# Minibinder variants against a sage inner membrane protease subunit

The target is mitochondrial ATP-independent inner membrane protease subunit 1a-like from Salvia incertae sedis, possibly a single domain of it.

Target sequence: MGMWFILKESVKEALPKAAGVAKGFCFLHVTGRYLCNIDYLTGPSMLPTFNLNRDNIALAETISTRLGKLRSGDIVSVRSPEVPTKIVIKRIKAVAGDVVSYAPDPKLPHHNNTLVVPKGHVWVEGDNPHDSRDSRQFGAVPYALICSRLFLVLWPPSDCRLLSNKIV

Starting minibinder: MSLEEQYEILKEFLKKMAKYKNPEEKLKRMVEVHKEGVRDIFGDDYEELREEELKELDEGEEIMLKELREYLKENQ

The two are predicted to dock like this:
């Protein structure tokens, strides 16, 4: 459940002390139609795009996911194919029909495989080439495992920015 | 989450914002970035939903700036 849903419900129960709280959450409100989430950014796999600050907060949306509008460059939350209880953050590098070339063994960087991303799948990679377990190890990911698209970094205010589709 | 917990979250947010140089400008920028994201998500499709969301963000901005200004005045 997102913080914005909580804010919406709290406005209806206005108490004197609660009036300040309800006002404060109007900035971050979300309707259920958008199904937006707040994601905490953890781990090194998206360096340097996301710093290793445990207080980084991003906003995510499920509209692009539900409408099938995900594109190369989009940053997404993904249910891990290897550990199904785990959600990870990766970048889509290729979509169905695209050709990818990758080195399965990072110790042998000139030994590349190529494949065409199958229908109903996307190819995801972390932005950190040195510390990411992603499609280079477990292959293209079924579209159904994509939970949401991250579209901005909200916190800290000094890093507040729209997330680019630019492939790093 | 209780209203008291939400109020403590708001107070902590305002306290953290107040520590930044030009905190009102930063808050306005946070809202503007969010609005750009909304425009990107909806694009030319879902125009009514897009405009409704943009309006809600403008209203939220006004309220949050008021709260931030009150916090800054009380904590000078």
């Amino acid at each position: 459940m997102g913080m914005w849903f909580i804010l919406k419900e709290s406005v209806k129960e206005a108490l004197p002390k609660a009036a300040g709280v309800a006002k404060g959450f109007c900035f971050l409100h979300v309707t259920g139609r958008y199904l937006c989430n707040i994601d905490y950014l953890t781990g090194p796999s998206m360096l340097p795009t996301f710093n290793l600050n445990r207080d980084n907060i991003a906003l995510a949306e499920t509209i692009s996911t539900r409408l099938g509008k995900l594109r190369s460059g989009d940053i997404v939350s993904v249910r891990s194919p290897e550990v199904p209880t785990k959600i990870v953050i990766k970048r889509i590098k290729a979509v169905a029909g695209d050709v990818v070339s990758y080195a399965p063994d990072p110790k042998l960087p000139h030994h590349n495989n190529t494949l065409v991303v199958p229908k109903g799948h996307v190819w995801v990679e972390g932005d950190n080439p040195h510390d990411s377990r992603d499609s280079r190890q477990f292959g293209a990911v079924p579209y159904a495992l994509i939970c949401s698209r991250l579209f901005l970094v909200l916190w800290p205010p000094s890093d507040c920015r729209l997330l680019s589709n630019k492939i790093v | 989450m209780s209203l008291e917990e939400q109020y403590e979250i708001l107070k902590e947010f305002l306290k953290k914002m107040a520590k930044y140089k030009n905190p009102e400008e930063k808050l306005k920028r946070m809202v503007e970035v969010h609005k750009e994201g909304v425009r990107d998500i909806f694009g030319d499709d879902y125009e009514e939903l897009r405009e409704e969301e943009l309006k809600e963000l403008d209203e939220g901005e006004e309220i949050m700036l008021k709260e931030l200004r009150e916090y800054l005045k009380e904590n000078q």

Everything said here about binding comes from computed structures, and none of it has been measured.

## The target's strands and membrane-like helix

The first variant makes four binder replacements: K16->R, K26->E, I41->Q and I63->V. In the parent, the starting design, K16 rests against target W155, K26 against P157, I41 against E61, I63 and F151, and the binder's own I63 against K23. The modelled interface deteriorates sharply, leaving no reliable placement of the binder. A polar glutamine may suit the largely nonpolar site at 41 poorly, but any of the four could be responsible.

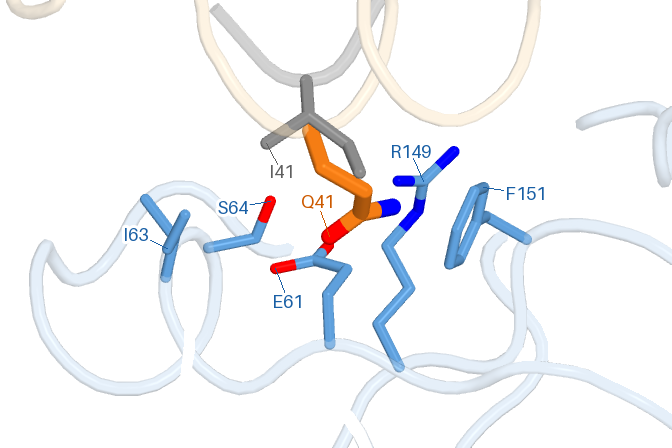
I41->Q overlaid on the parent's pose, with the old side chain gray, the new one orange, and target E61, I63, S64, R149 and F151 blue. Dashes in these pictures mark polar contacts in a single prediction; the text counts only contacts that most of the models share.

L57->A shortens a leucine in binder helix 3 that only grazes target F27. The result is a large deterioration of the modelled interface. Alanine still grazes F27, but the binder shifts: its M30 loses target W155, and its H34 loses L59 and L152. The leucine may support the binder's shape in a way its slight target contact does not reveal.

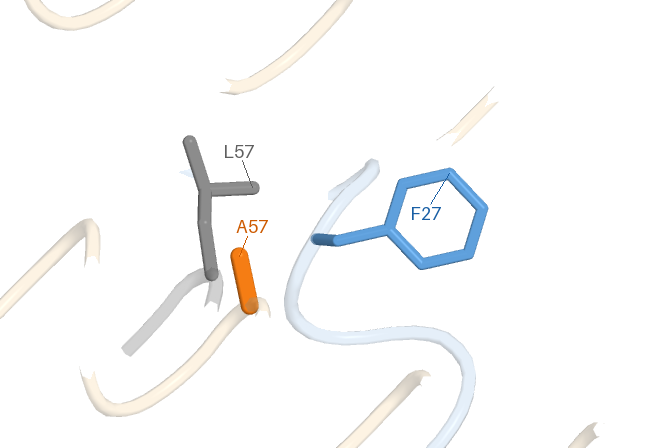
L57->A beside target F27.

Next door, E56->L replaces a glutamate that brushes target H29. The modelled interface holds about level. Leucine settles against target C26, a contact that seems to bring no net benefit, and the parent is kept.

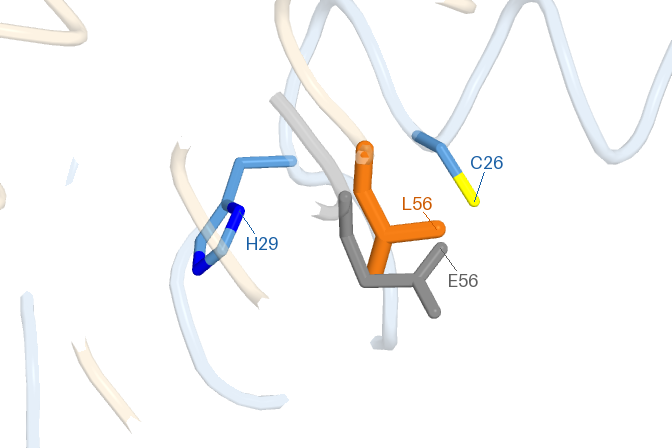
L57's neighbour, E56->L, with target C26 and H29.

Y20->K, H34->W, I41->Y and F42->Y come together. Binder Y20 lies on target P157, H34 on L59, F151 and L152, I41 on E61, I63 and F151, and F42 on I63. This set makes the modelled interface deteriorate severely, and no dependable pose emerges. Larger side chains at 34 and 41 could crowd the target's strands, though neither is tested alone.

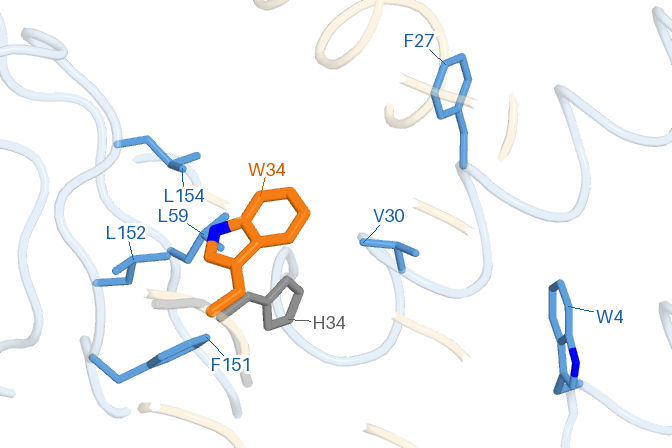
H34->W among target W4, F27, V30, L59, F151, L152 and L154.

## Around target H29 and R149

E56->R reverses the charge of the binder glutamate at the edge of target H29. The modelled interface deteriorates greatly, with no trustworthy binding position. Since leucine is tolerated, losing the negative charge is unlikely to be the cause. Arginine's length or positive charge may be unwelcome, perhaps because target R33 is on the same helix.

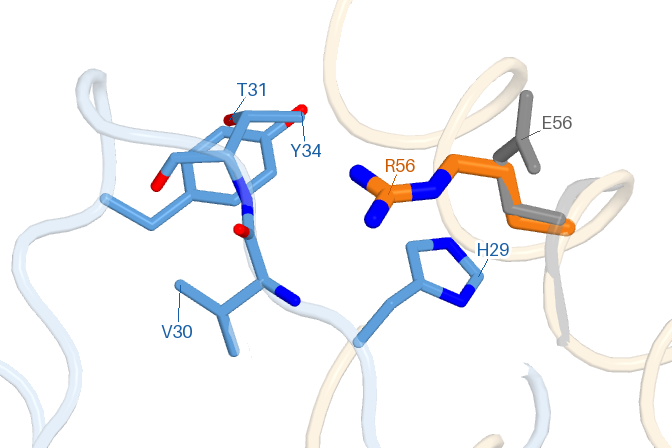
E56->R overlaid on the parent's pose, near target H29, V30, T31 and Y34.

E56->P puts proline in place of that same lightly engaged glutamate. Again the deterioration of the modelled interface is large, and the binder finds no settled place. Proline lacks the backbone NH that a helix needs for hydrogen bonding, so it probably disrupts helix 3.

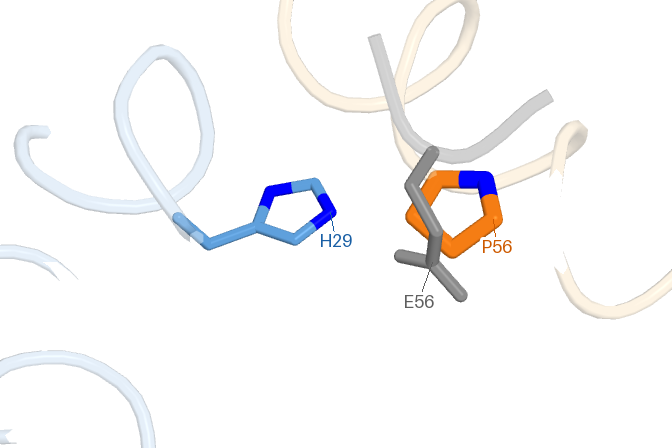
E56->P overlaid on the parent's pose, beside target H29.

In binder helix 2, D40->Y replaces an aspartate that forms a salt bridge with target R149. The modelled interface deteriorates steeply, and the pose becomes uncertain. Tyrosine removes the charge pairing and adds bulk, either of which could explain the result.

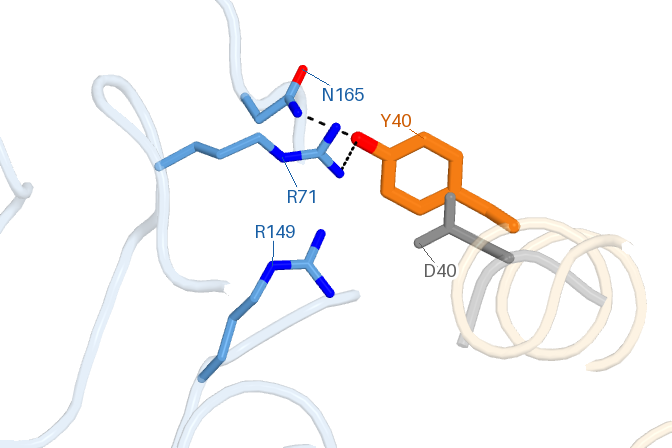
D40->Y with target R71, R149 and N165.

## The target's I63 and L67 patch and its N-terminal helices

Y46->L changes a binder loop residue that leans on target L67. Here the modelled interface clearly improves. Leucine makes only glancing contact with target I63, L67 and K69, and binder L3 loses target A18, so the contacts do not explain the gain. The smaller side chain may let the loop sit more comfortably. This variant becomes the parent.

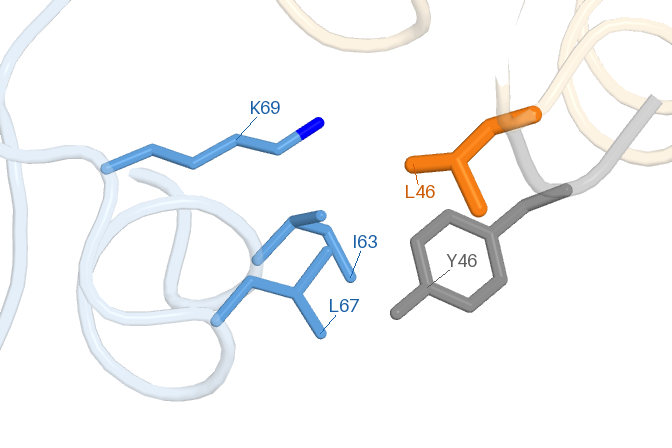
Y46->L near target I63, L67 and K69.

The next variant combines Q6->W, F13->L, G60->Y and I63->E. In the parent, binder Q6 touches target V21 and F25, F13 touches W155, G60 skims F27, and I63 meets K23. The modelled interface plainly deteriorates. W6 keeps only F25, L13 and E63 keep their partners, and Y60 presses against F27. Meanwhile binder V31 loses F27, and M64 loses both G24 and F27. The tyrosine may displace these neighbours, but its effect cannot be separated from the rest.

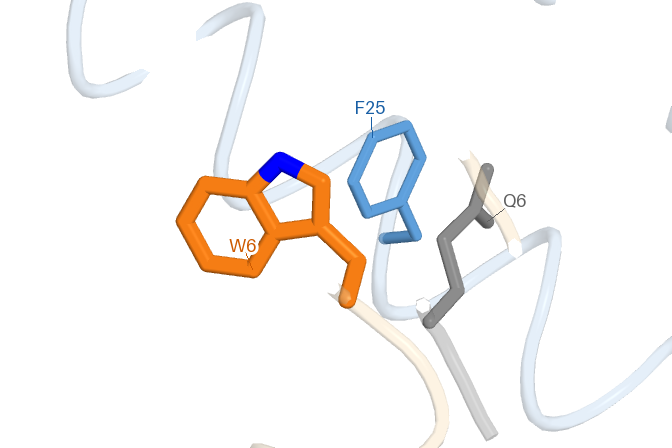
Q6->W beside target F25, with the parent binder overlaid on the variant's pose.

I41->S puts a small polar residue where the binder's isoleucine meets target E61, I63 and F151. A large deterioration of the modelled interface follows, with no credible pose. Serine probably leaves this nonpolar surface poorly covered, which fits the earlier suspicion about glutamine.

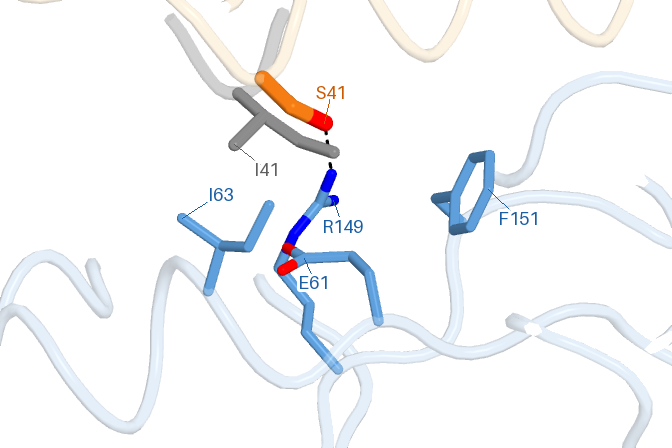
I41->S with target E61, I63, R149 and F151.

## The central hydrophobic surface and its rim

E53->V replaces a glutamate in binder helix 3 that pairs with target R33. The modelled interface deteriorates drastically, and the binder cannot be placed reliably. The salt bridge is gone, but valine is also short and a poor helix former, so this does not establish that the position needs a charge.

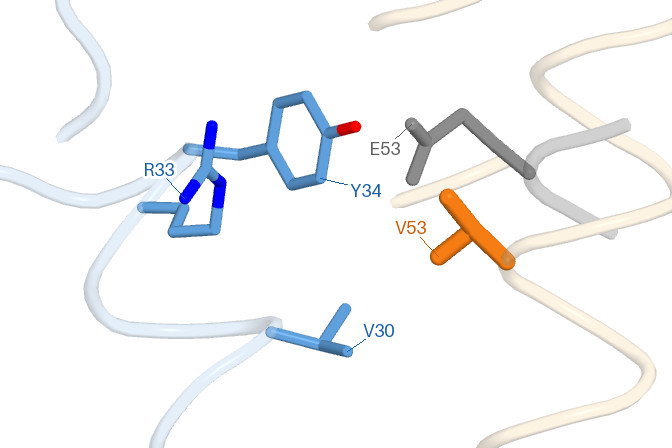
E53->V near target V30, R33 and Y34.

I41->V trims one carbon from the binder side chain facing target E61, I63 and F151. The modelled interface deteriorates, though less than with serine. Valine keeps the same partners, while binder H34 loses target F151. Nonpolar character appears to preserve the pose, and isoleucine's extra reach seems to make the fit snugger.

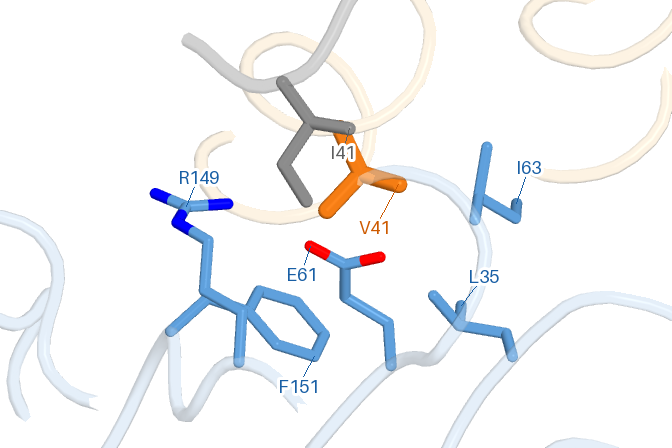
I41->V among target L35, E61, I63, R149 and F151.

I9->M, L10->M, H34->F and E53->I are introduced together. In the parent, binder I9 just reaches target L28, L10 touches V21, H34 sits against T31, L59, F151 and L152, and E53 pairs with R33. The modelled interface distinctly improves.

M9 now lies on target F25, and M10 on G24 and F25. F34 gives up T31 but keeps the strand contacts and adds F27, V30 and L35, while I53 meets V30 and Y34. Elsewhere, binder L3 gains target A22 and F13 gains F25 and F27, whereas Q6 loses F25, Y7 loses K17 and M30 loses W155.

Phenylalanine plausibly suits this greasy site better than polar histidine, spanning the target's helix and strands, although no single replacement can be credited. The R33 salt bridge is evidently dispensable in this combination. All four replacements pass into the new parent.

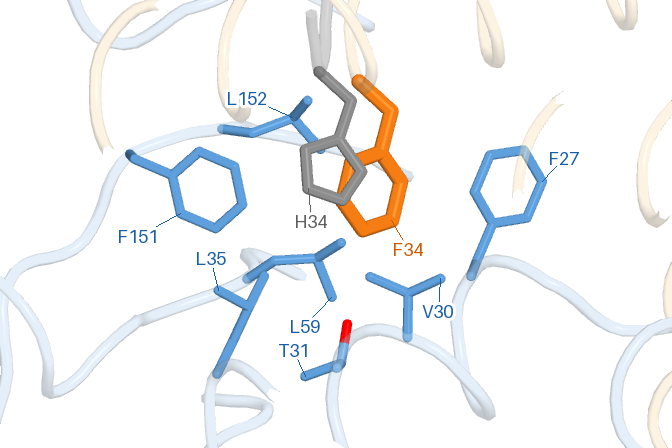
H34->F among target F27, V30, T31, L35, L59, F151 and L152.

Another variant carries F13->P, F34->L, I53->R and E59->K. Beforehand, binder F13 touches target F25, F27 and W155, and F34 spans F27, V30, L35, L59, F151 and L152. I53 rests on V30 and Y34, and E59 forms a salt bridge with K23. The deterioration of the modelled interface is clear.

The binder shifts, leaving P13 against target K23, L34 against only F27 and L154, R53 skimming V30, and K59 without a steady partner. Binder M30 regains W155, but L3 loses A22, M10 loses F25 and Y20 loses W155. Lost aromatic surface, a proline in helix 1 and new positive charges could each contribute.

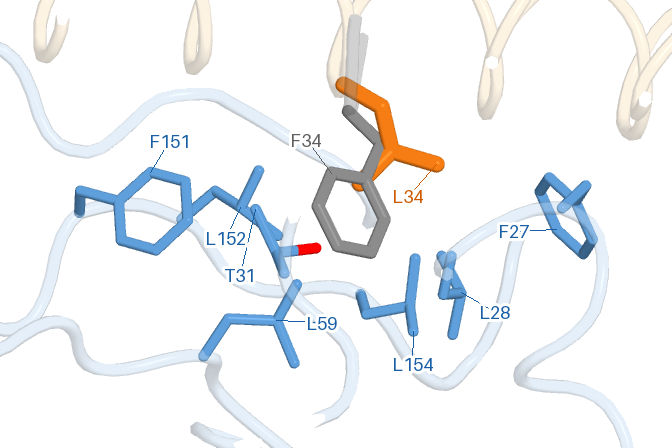
F34->L with target F27, L28, T31, L59, F151, L152 and L154.

M30->V shortens a binder methionine that reaches target L154, P157 and C160. With valine, the modelled interface plainly deteriorates. The new residue keeps P157 and C160 but exchanges L154 for F27. Binder M17 also loses target W155, L27 loses F27 and F34 loses F151. Methionine's long, flexible chain probably fills this space in a way that keeps its neighbours seated.

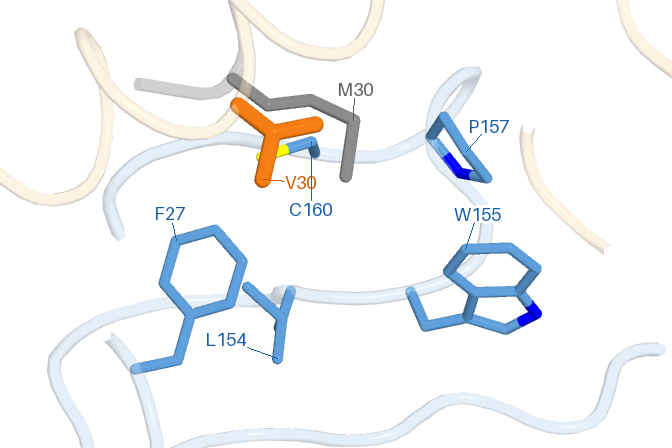
M30->V among target F27, L154, W155, P157 and C160.

## What the target wants

The best design carries Y46->L together with I9->M, L10->M, H34->F and E53->I. Its modelled interface is much improved over the start, and its pose is predicted with confidence.

Final minibinder: MSLEEQYEMMKEFLKKMAKYKNPEEKLKRMVEVFKEGVRDIFGDDLEELREEILKELDEGEEIMLKELREYLKENQ

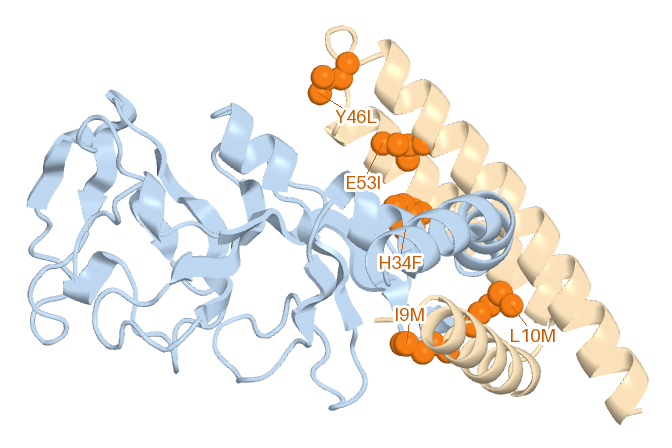
The final complex, with the target pale blue, the binder pale orange, and side chains that differ from the start as orange spheres.

The predictions favor a broad nonpolar face centred on binder helix 2. Position 30 does better with long, flexible methionine against target L154, P157 and C160, and position 41 with isoleucine against I63 and F151. Phenylalanine at 34 links the target's helix to its strands. Binder M9, M10 and F13 cover target F25, F13, M17 and Y20 meet W155, and I53 lies on V30 and Y34. The support for M9, M10, F34 and I53 is as a group.

Around this face, the predictions favor keeping binder D40 opposite target R149, with leucines at 46 and 57. The final model also pairs binder D45 with target K69 and E59 with K23, though neither pairing is tested alone. Binder position 56 accepts glutamate or leucine in the starting design.

The replacements to avoid, by these predictions, are smaller side chains at 30, 41 and 57, valine at 53, tyrosine at 40, and arginine or proline at 56. Even a lightly touching binder residue can matter, and a new contact is worth little if its neighbours lose theirs.